The target was a cyanophage baseplate Pam3 plug gp18 domain-containing protein, possibly a single domain of it: MREIPLRAIPNQRLAVTLDDANWLITVKTARNMMLCDIQRDDVMVIQGSRLIPNAPLIPYACLGSTGNFAVLTEQDELPWWEHFESTQTLIYWGNDDRSETHPAGD

The starting design was an 89-residue minibinder: MMLSEVIKRLEESGFTVKGLKELPNGVKRVRAERPGDVIVTADFRDDGEVVLVVASFTEDDSDFELIFLDQDVEFFAENIDDLLPPRIN

Computed backbone of the complex, before any changes:
Amino acid sequence: MREIPLRAIPNQRLAVTLDDANWLITVKTARNMMLCDIQRDDVMVIQGSRLIPNAPLIPYACLGSTGNFAVLTEQDELPWWEHFESTQTLIYWGNDDRSETHPAGD
Amino acid sequence: MMLSEVIKRLEESGFTVKGLKELPNGVKRVRAERPGDVIVTADFRDDGEVVLVVASFTEDDSDFELIFLDQDVEFFAENIDDLLPPRIN
Repeated sequence: MREIPLRAIPNQRLAVTLDDANWLITVKTARNMMLCDIQRDDVMVIQGSRLIPNAPLIPYACLGSTGNFAVLTEQDELPWWEHFESTQTLIYWGNDDRSETHPAGD
Repeated sequence: MMLSEVIKRLEESGFTVKGLKELPNGVKRVRAERPGDVIVTADFRDDGEVVLVVASFTEDDSDFELIFLDQDVEFFAENIDDLLPPRIN
């Protein structure tokens, strides 16, 4: 699990290499909500999706065997850019899938 | 915010204007750079009003684009040194 540093500004885009994939993440504001776009290796994975608190941003049906992101917030507060350098944190976890059941392991 | 004010603030923060080009639909783009590979573009209309600023840089092996639309342009111009990587020199 890795912390991805967002700035406390309304609109930003960052490109980061995670687990040998090139991710492009756009975080943007529309009215009173935050939206995101996520590309993996130049392929759009999600576009214009509302940032949700404390849950995976990429639906598993769209993911295949890749990593995922979440915005951690206190008390399930909605993600909002003013808090990105304080109480709200973007995290990434890789396609380790240790949470999946293994025949031999658990 | 007017282009002349944005450029003044950029120059005070160590930027040098490197280019100007026309975009489709009558919008023009100025490009400014400073040491450390920090790039700012400002898009403006015929009346000089800046409608978009994009600041680009690399920090901690990640590439960032900070994006300021319309009303957010003034916030950028007033907070350049707080928003961008430390100046070199």

The site comprised a target strand from Asn11 to Val16, the preceding loop with Arg2, Pro5, Arg7, Ile9 and Pro10, and Trp81 in a helix. The binder's fifth strand paired with the target strand through backbone hydrogen bonds, while its fourth strand and second helix met the loop. All structures and binding outcomes described here were computed, and none was measured.

## Mutant 1: F75L

As modelled, F75L was a large gain for binding. Phe75, in the binder's second helix, had only grazed the target's Ile9, whereas leucine settled against the target's Pro10 and Trp81. The smaller, branched side chain probably fitted this nonpolar patch better than a rigid ring. This mutant became the running best.

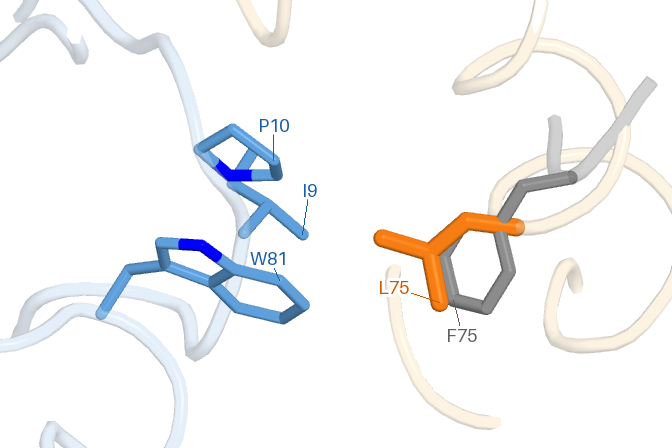
F75L near Ile9, Pro10 and Trp81, with the old side chain gray, the new one orange and the target's residues blue. These views use one predicted model apiece and draw its polar contacts as dashes; only those that persist from model to model count as bonds in the text.

## Mutant 2: F57S

F57S gave a far worse predicted binder. Phe57, in the binder's fourth strand, had rested against the target's Arg7, and with serine no reliable complex emerged. An aromatic ring offers arginine a broad face to lie on, which a small hydroxyl side chain presumably could not replace.

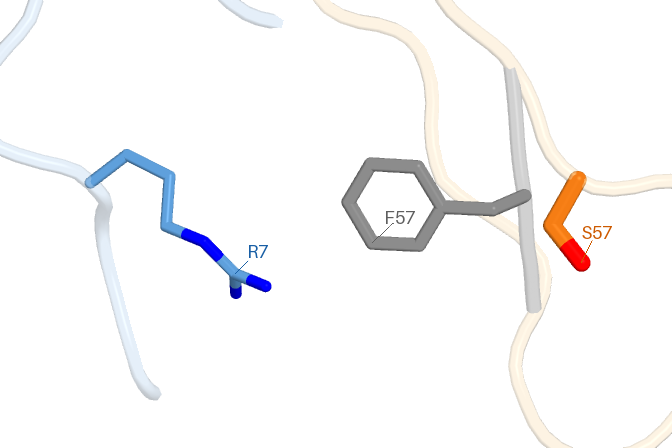
F57S laid onto the earlier design's pose, beside the target's Arg7.

## Mutant 3: V51F

With V51F installed, the binder was expected to be far inferior. Val51, also in its fourth strand, had made no persistent contact with the target, yet the mutant could not be placed with confidence. The contacts did not explain this, although the larger ring may have disturbed the binder's own packing.

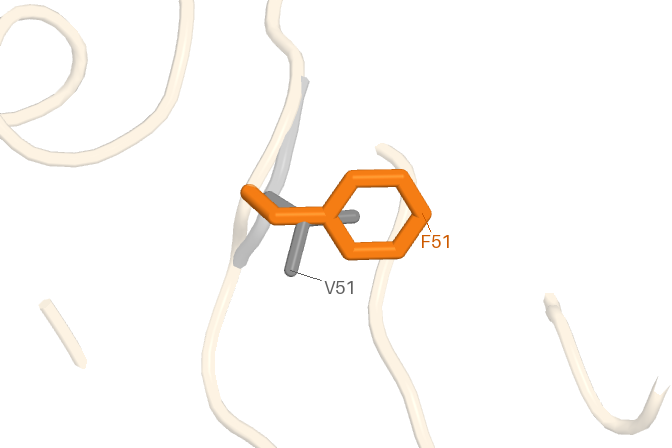
V51F laid onto the earlier design's pose, with no target residue close enough to draw.

## Mutant 4: E59W

Relative to the running best, predicted binding deteriorated with E59W. Glu59, in the binder's fourth strand, had formed a salt bridge with the target's Arg7. Tryptophan found no lasting partner, and the binder's Phe57 also lost its contact with Arg7, suggesting that the salt bridge had held the arginine against that ring.

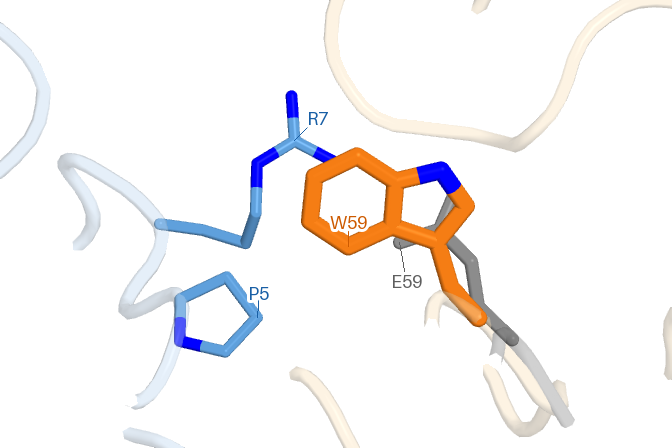
E59W with the target's Pro5 and Arg7.

## Mutant 5: L83Y

L83Y left the binder holding the target less tightly, by prediction. This second-helix position kept its backbone hydrogen bond to the target's Arg7, but its packing moved from Arg7 to Ile9 of the same loop. The new contact apparently did not make up for the old one.

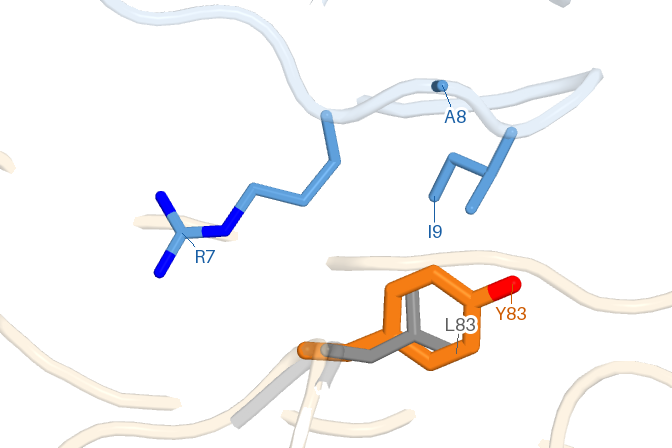
L83Y with the target's Arg7, Ala8 and Ile9.

## Mutant 6: L84Q

L84Q, in a binder loop, greatly weakened computed binding. Leu84 had only brushed the target's Arg7, while glutamine made no consistent contact and the binder adopted a different pose. So faint a contact hardly explained the loss, and leucine may instead have helped to hold this part of the binder in shape.

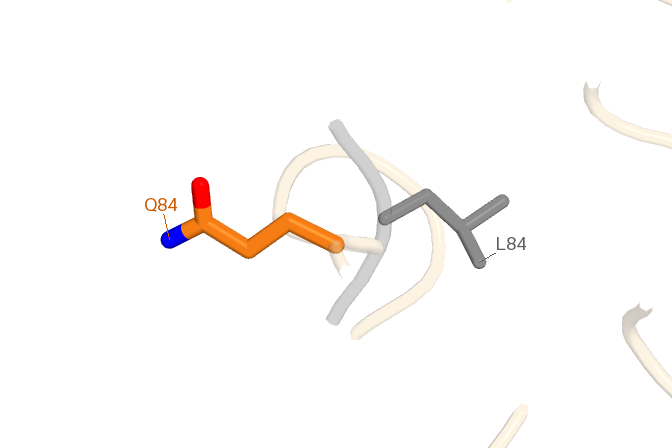
L84Q with the old binder laid onto the new pose and no target residue near enough to draw.

## Mutant 7: E59M

In the prediction, E59M was a loss for binding. Methionine merely skimmed the target's Arg7, where glutamate had made a salt bridge, and the binder's Phe57 again parted from that arginine. A flexible neutral side chain thus fared like the bulky tryptophan, pointing to the missing negative charge as the common cause.

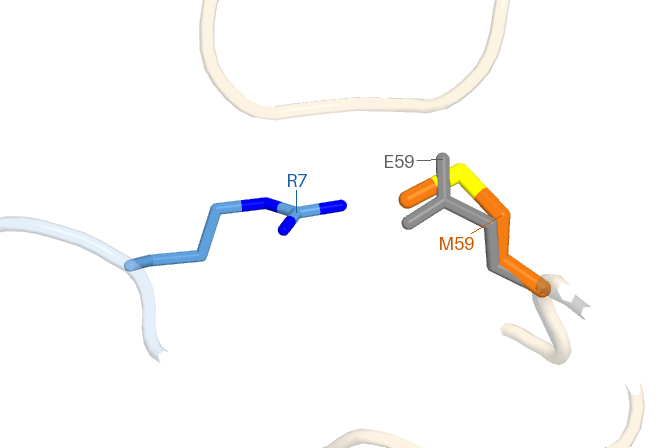
E59M with the target's Arg7.

## Mutant 8: E65R

E65R made a far worse binder in the model. Glu65, in the binder's fifth strand, had held the target's Arg13 by both backbone pairing and a salt bridge. Arg65 instead paired with and lay against the target's Ala15, displacing the binder's Asp63, while the binder's Ile67 took over the backbone bond to Arg13. The binder's Phe64 moved from target Leu14 to Val16, and its Leu66 lost target Arg7. Replacing attraction with repulsion probably pushed the strands out of register.

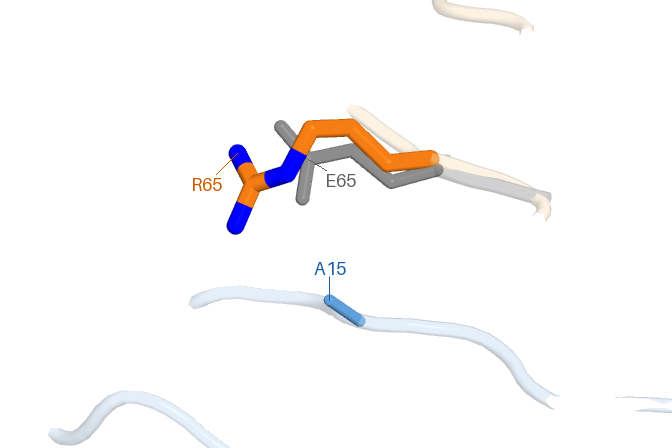
E65R beside the target's Ala15, with the old binder laid onto the new pose.

## Mutant 9: S62V

With S62V in place, the binder was predicted to be superior. Ser62, in its fifth strand, had touched the target's Val16, and valine reached both Val16 and Leu14. Valine suits strands and adds nonpolar surface, either of which could have helped beside these aliphatic residues. The substitution joined F75L in the running best.

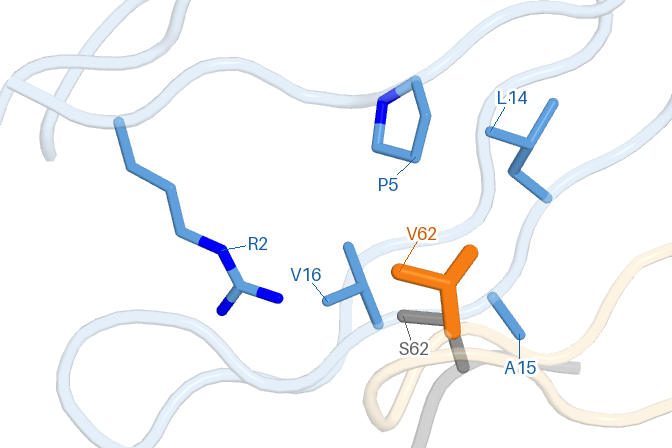
S62V with the target's Arg2, Pro5, Leu14, Ala15 and Val16.

## Mutant 10: D63E

For D63E, computed binding stayed about level with the running best. Both acids, in the binder's fifth strand, made the backbone hydrogen bond to the target's Ala15. The longer glutamate also leaned on that alanine, to no evident benefit, and was not carried forward.

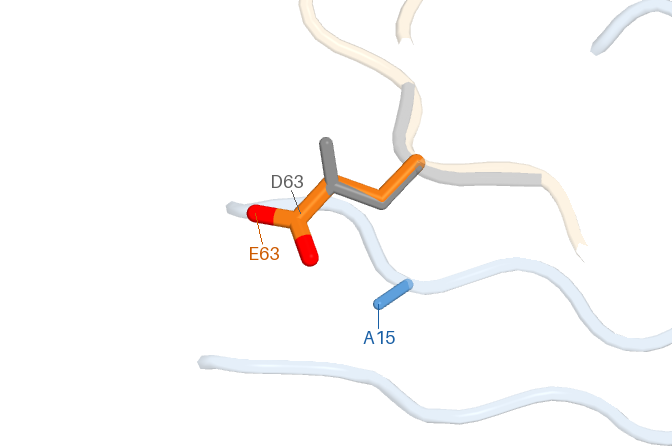
D63E with the target's Ala15.

## Mutant 11: I67H

I67H was expected to leave the target less tightly bound. Like isoleucine, histidine at this fifth-strand position paired with the backbone of the target's Asn11 and packed against that residue. The contacts therefore gave no explanation, though isoleucine's stronger preference for strands may have mattered.

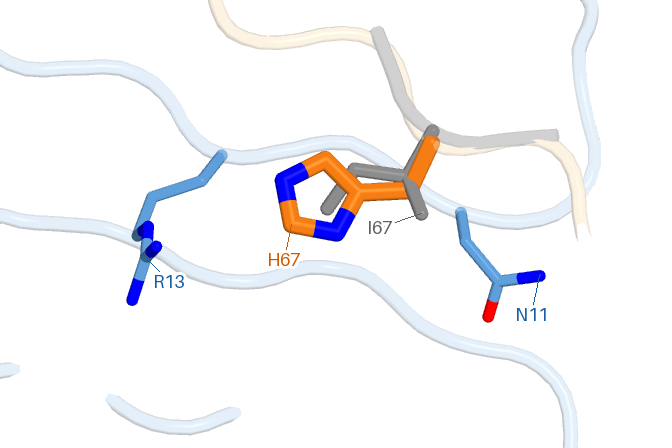
I67H with the target's Asn11 and Arg13.

## Mutant 12: L66V

L66V, in the binder's fifth strand, sharply weakened modelled binding. Leu66 had spanned the target's Arg7 and Ile9, whereas valine reached only Ile9. Both side chains are nonpolar, so leucine's length and shape appeared to be what counted.

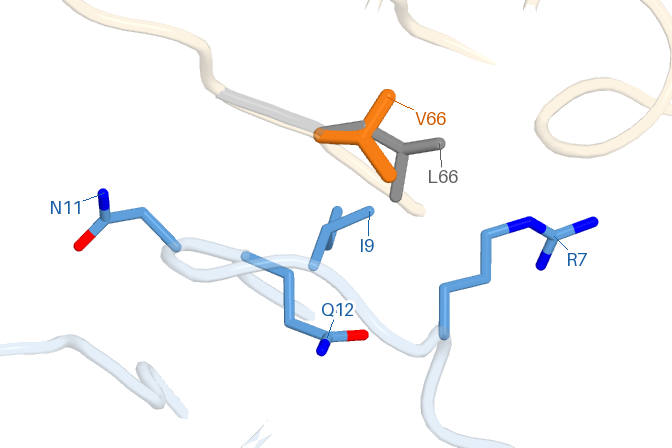
L66V with the target's Arg7, Ile9, Asn11 and Gln12.

## Mutant 13: F64D

As computed, F64D was a heavy loss for binding. Phe64, in the binder's fifth strand, had lain against the target's Pro5 and Leu14, and aspartate yielded no dependable pose. A short side chain ending in a carboxylate would probably be costly to strip of water beside these nonpolar residues.

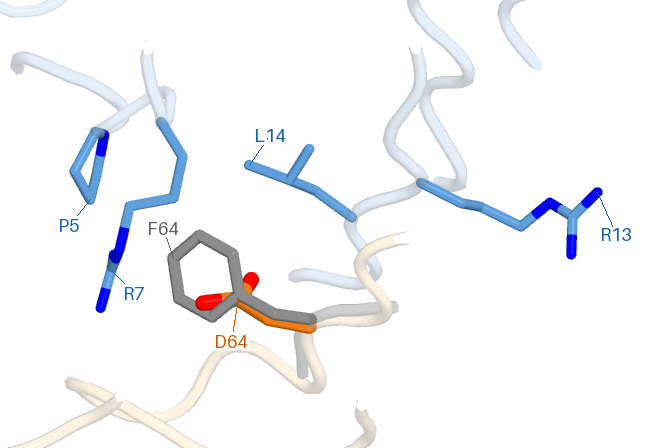
F64D laid onto the earlier design's pose, with the target's Pro5, Arg7, Arg13 and Leu14.

## Mutant 14: L66H

L66H produced a far poorer predicted binder. Histidine gave up leucine's contacts with the target's Arg7 and Ile9 and only grazed Ala15 in a shifted pose. The binder's Phe57 and Glu59 both lost Arg7, and its Leu75 left the target's Trp81. Like valine, the polar ring seemed unable to reproduce leucine's fit against the loop.

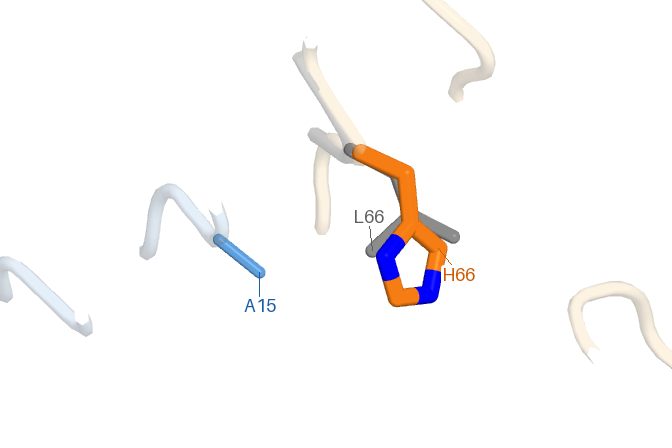
L66H beside the target's Ala15, with the old binder laid onto the new pose.

## Mutant 15: F64E

Carrying F64E, the binder was modelled as far inferior. The ring that had covered the target's Pro5 and Leu14 was gone, and no trustworthy arrangement of the complex resulted. Extra length did not rescue the acid, suggesting that a carboxylate was unwelcome here despite the target's nearby Arg7.

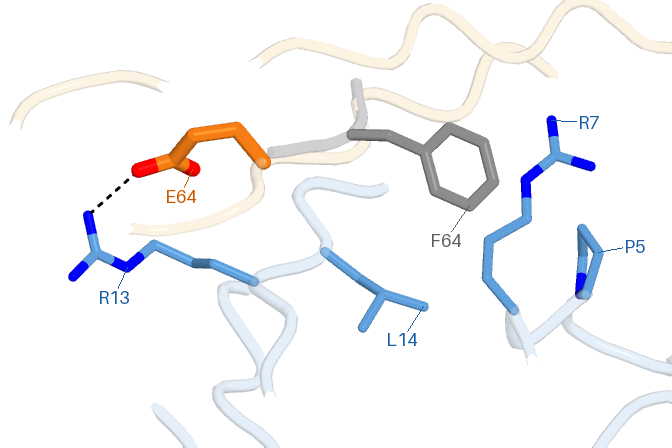
F64E with the target's Pro5, Arg7, Arg13 and Leu14.

## Mutant 16: F64K

Against the running best, predicted binding improved with F64K. Lysine kept the contact with the target's Leu14 and replaced packing on Pro5 with a hydrogen bond to its backbone, while the binder's Ile67 gained contact with the target's Gln12. Lysine has a long hydrocarbon stem and, unlike a carboxylate, can donate a hydrogen bond to a carbonyl. These features apparently outweighed the like charge of the target's nearby Arg7, and the substitution was kept.

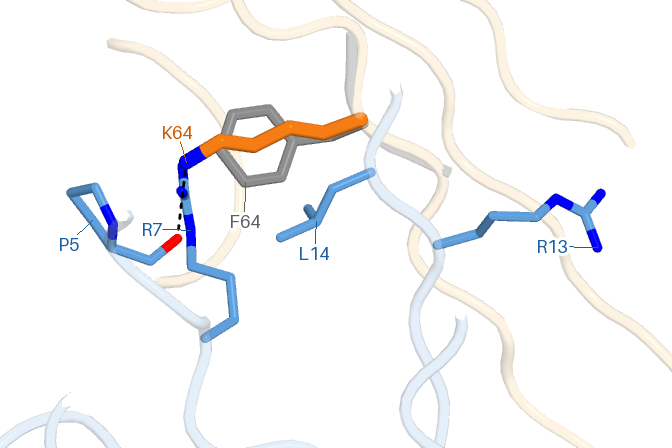
F64K with the target's Pro5, Arg7, Arg13 and Leu14.

## The resulting design

The best design overall was F75L/S62V/F64K, predicted to bind far better than the start through a confidently modelled interface: MMLSEVIKRLEESGFTVKGLKELPNGVKRVRAERPGDVIVTADFRDDGEVVLVVASFTEDDVDKELIFLDQDVELFAENIDDLLPPRIN

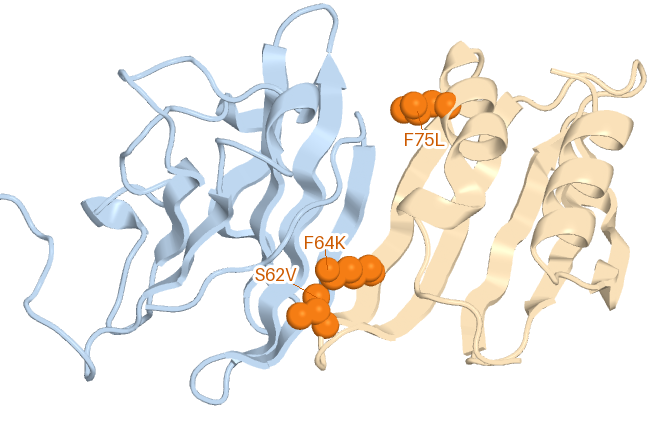
The whole final complex, with the target pale blue, the binder pale orange and the F75L/S62V/F64K side chains as orange spheres.

The predictions favored a binder strand held in register, with the backbones of Asp63, Glu65 and Ile67 paired to the target's Ala15, Arg13 and Asn11, respectively. Either acid served at position 63, glutamate at 65 complemented Arg13, and isoleucine was preferred to histidine at 67.

They also favored surrounding the target's Arg7 with an aromatic ring at binder position 57, an acid at 59 and leucines at 66 and 83, while the binder's Leu66 and Phe68 covered the target's Ile9. Aliphatic side chains suited the flanks, with Val62 on the target's Leu14 and Val16, and Leu75 on its Trp81. Position 64 did best with lysine, which combined nonpolar packing with a hydrogen bond donor.

The changes to avoid, by these predictions, were acids at binder position 64, arginine at 65, loss of the ring at 57 or the charge at 59, and shorter or polar side chains at 66. Phenylalanine at 51 and glutamine at 84 were also strongly disfavored, although the valine and leucine they replaced had little or no contact with the target.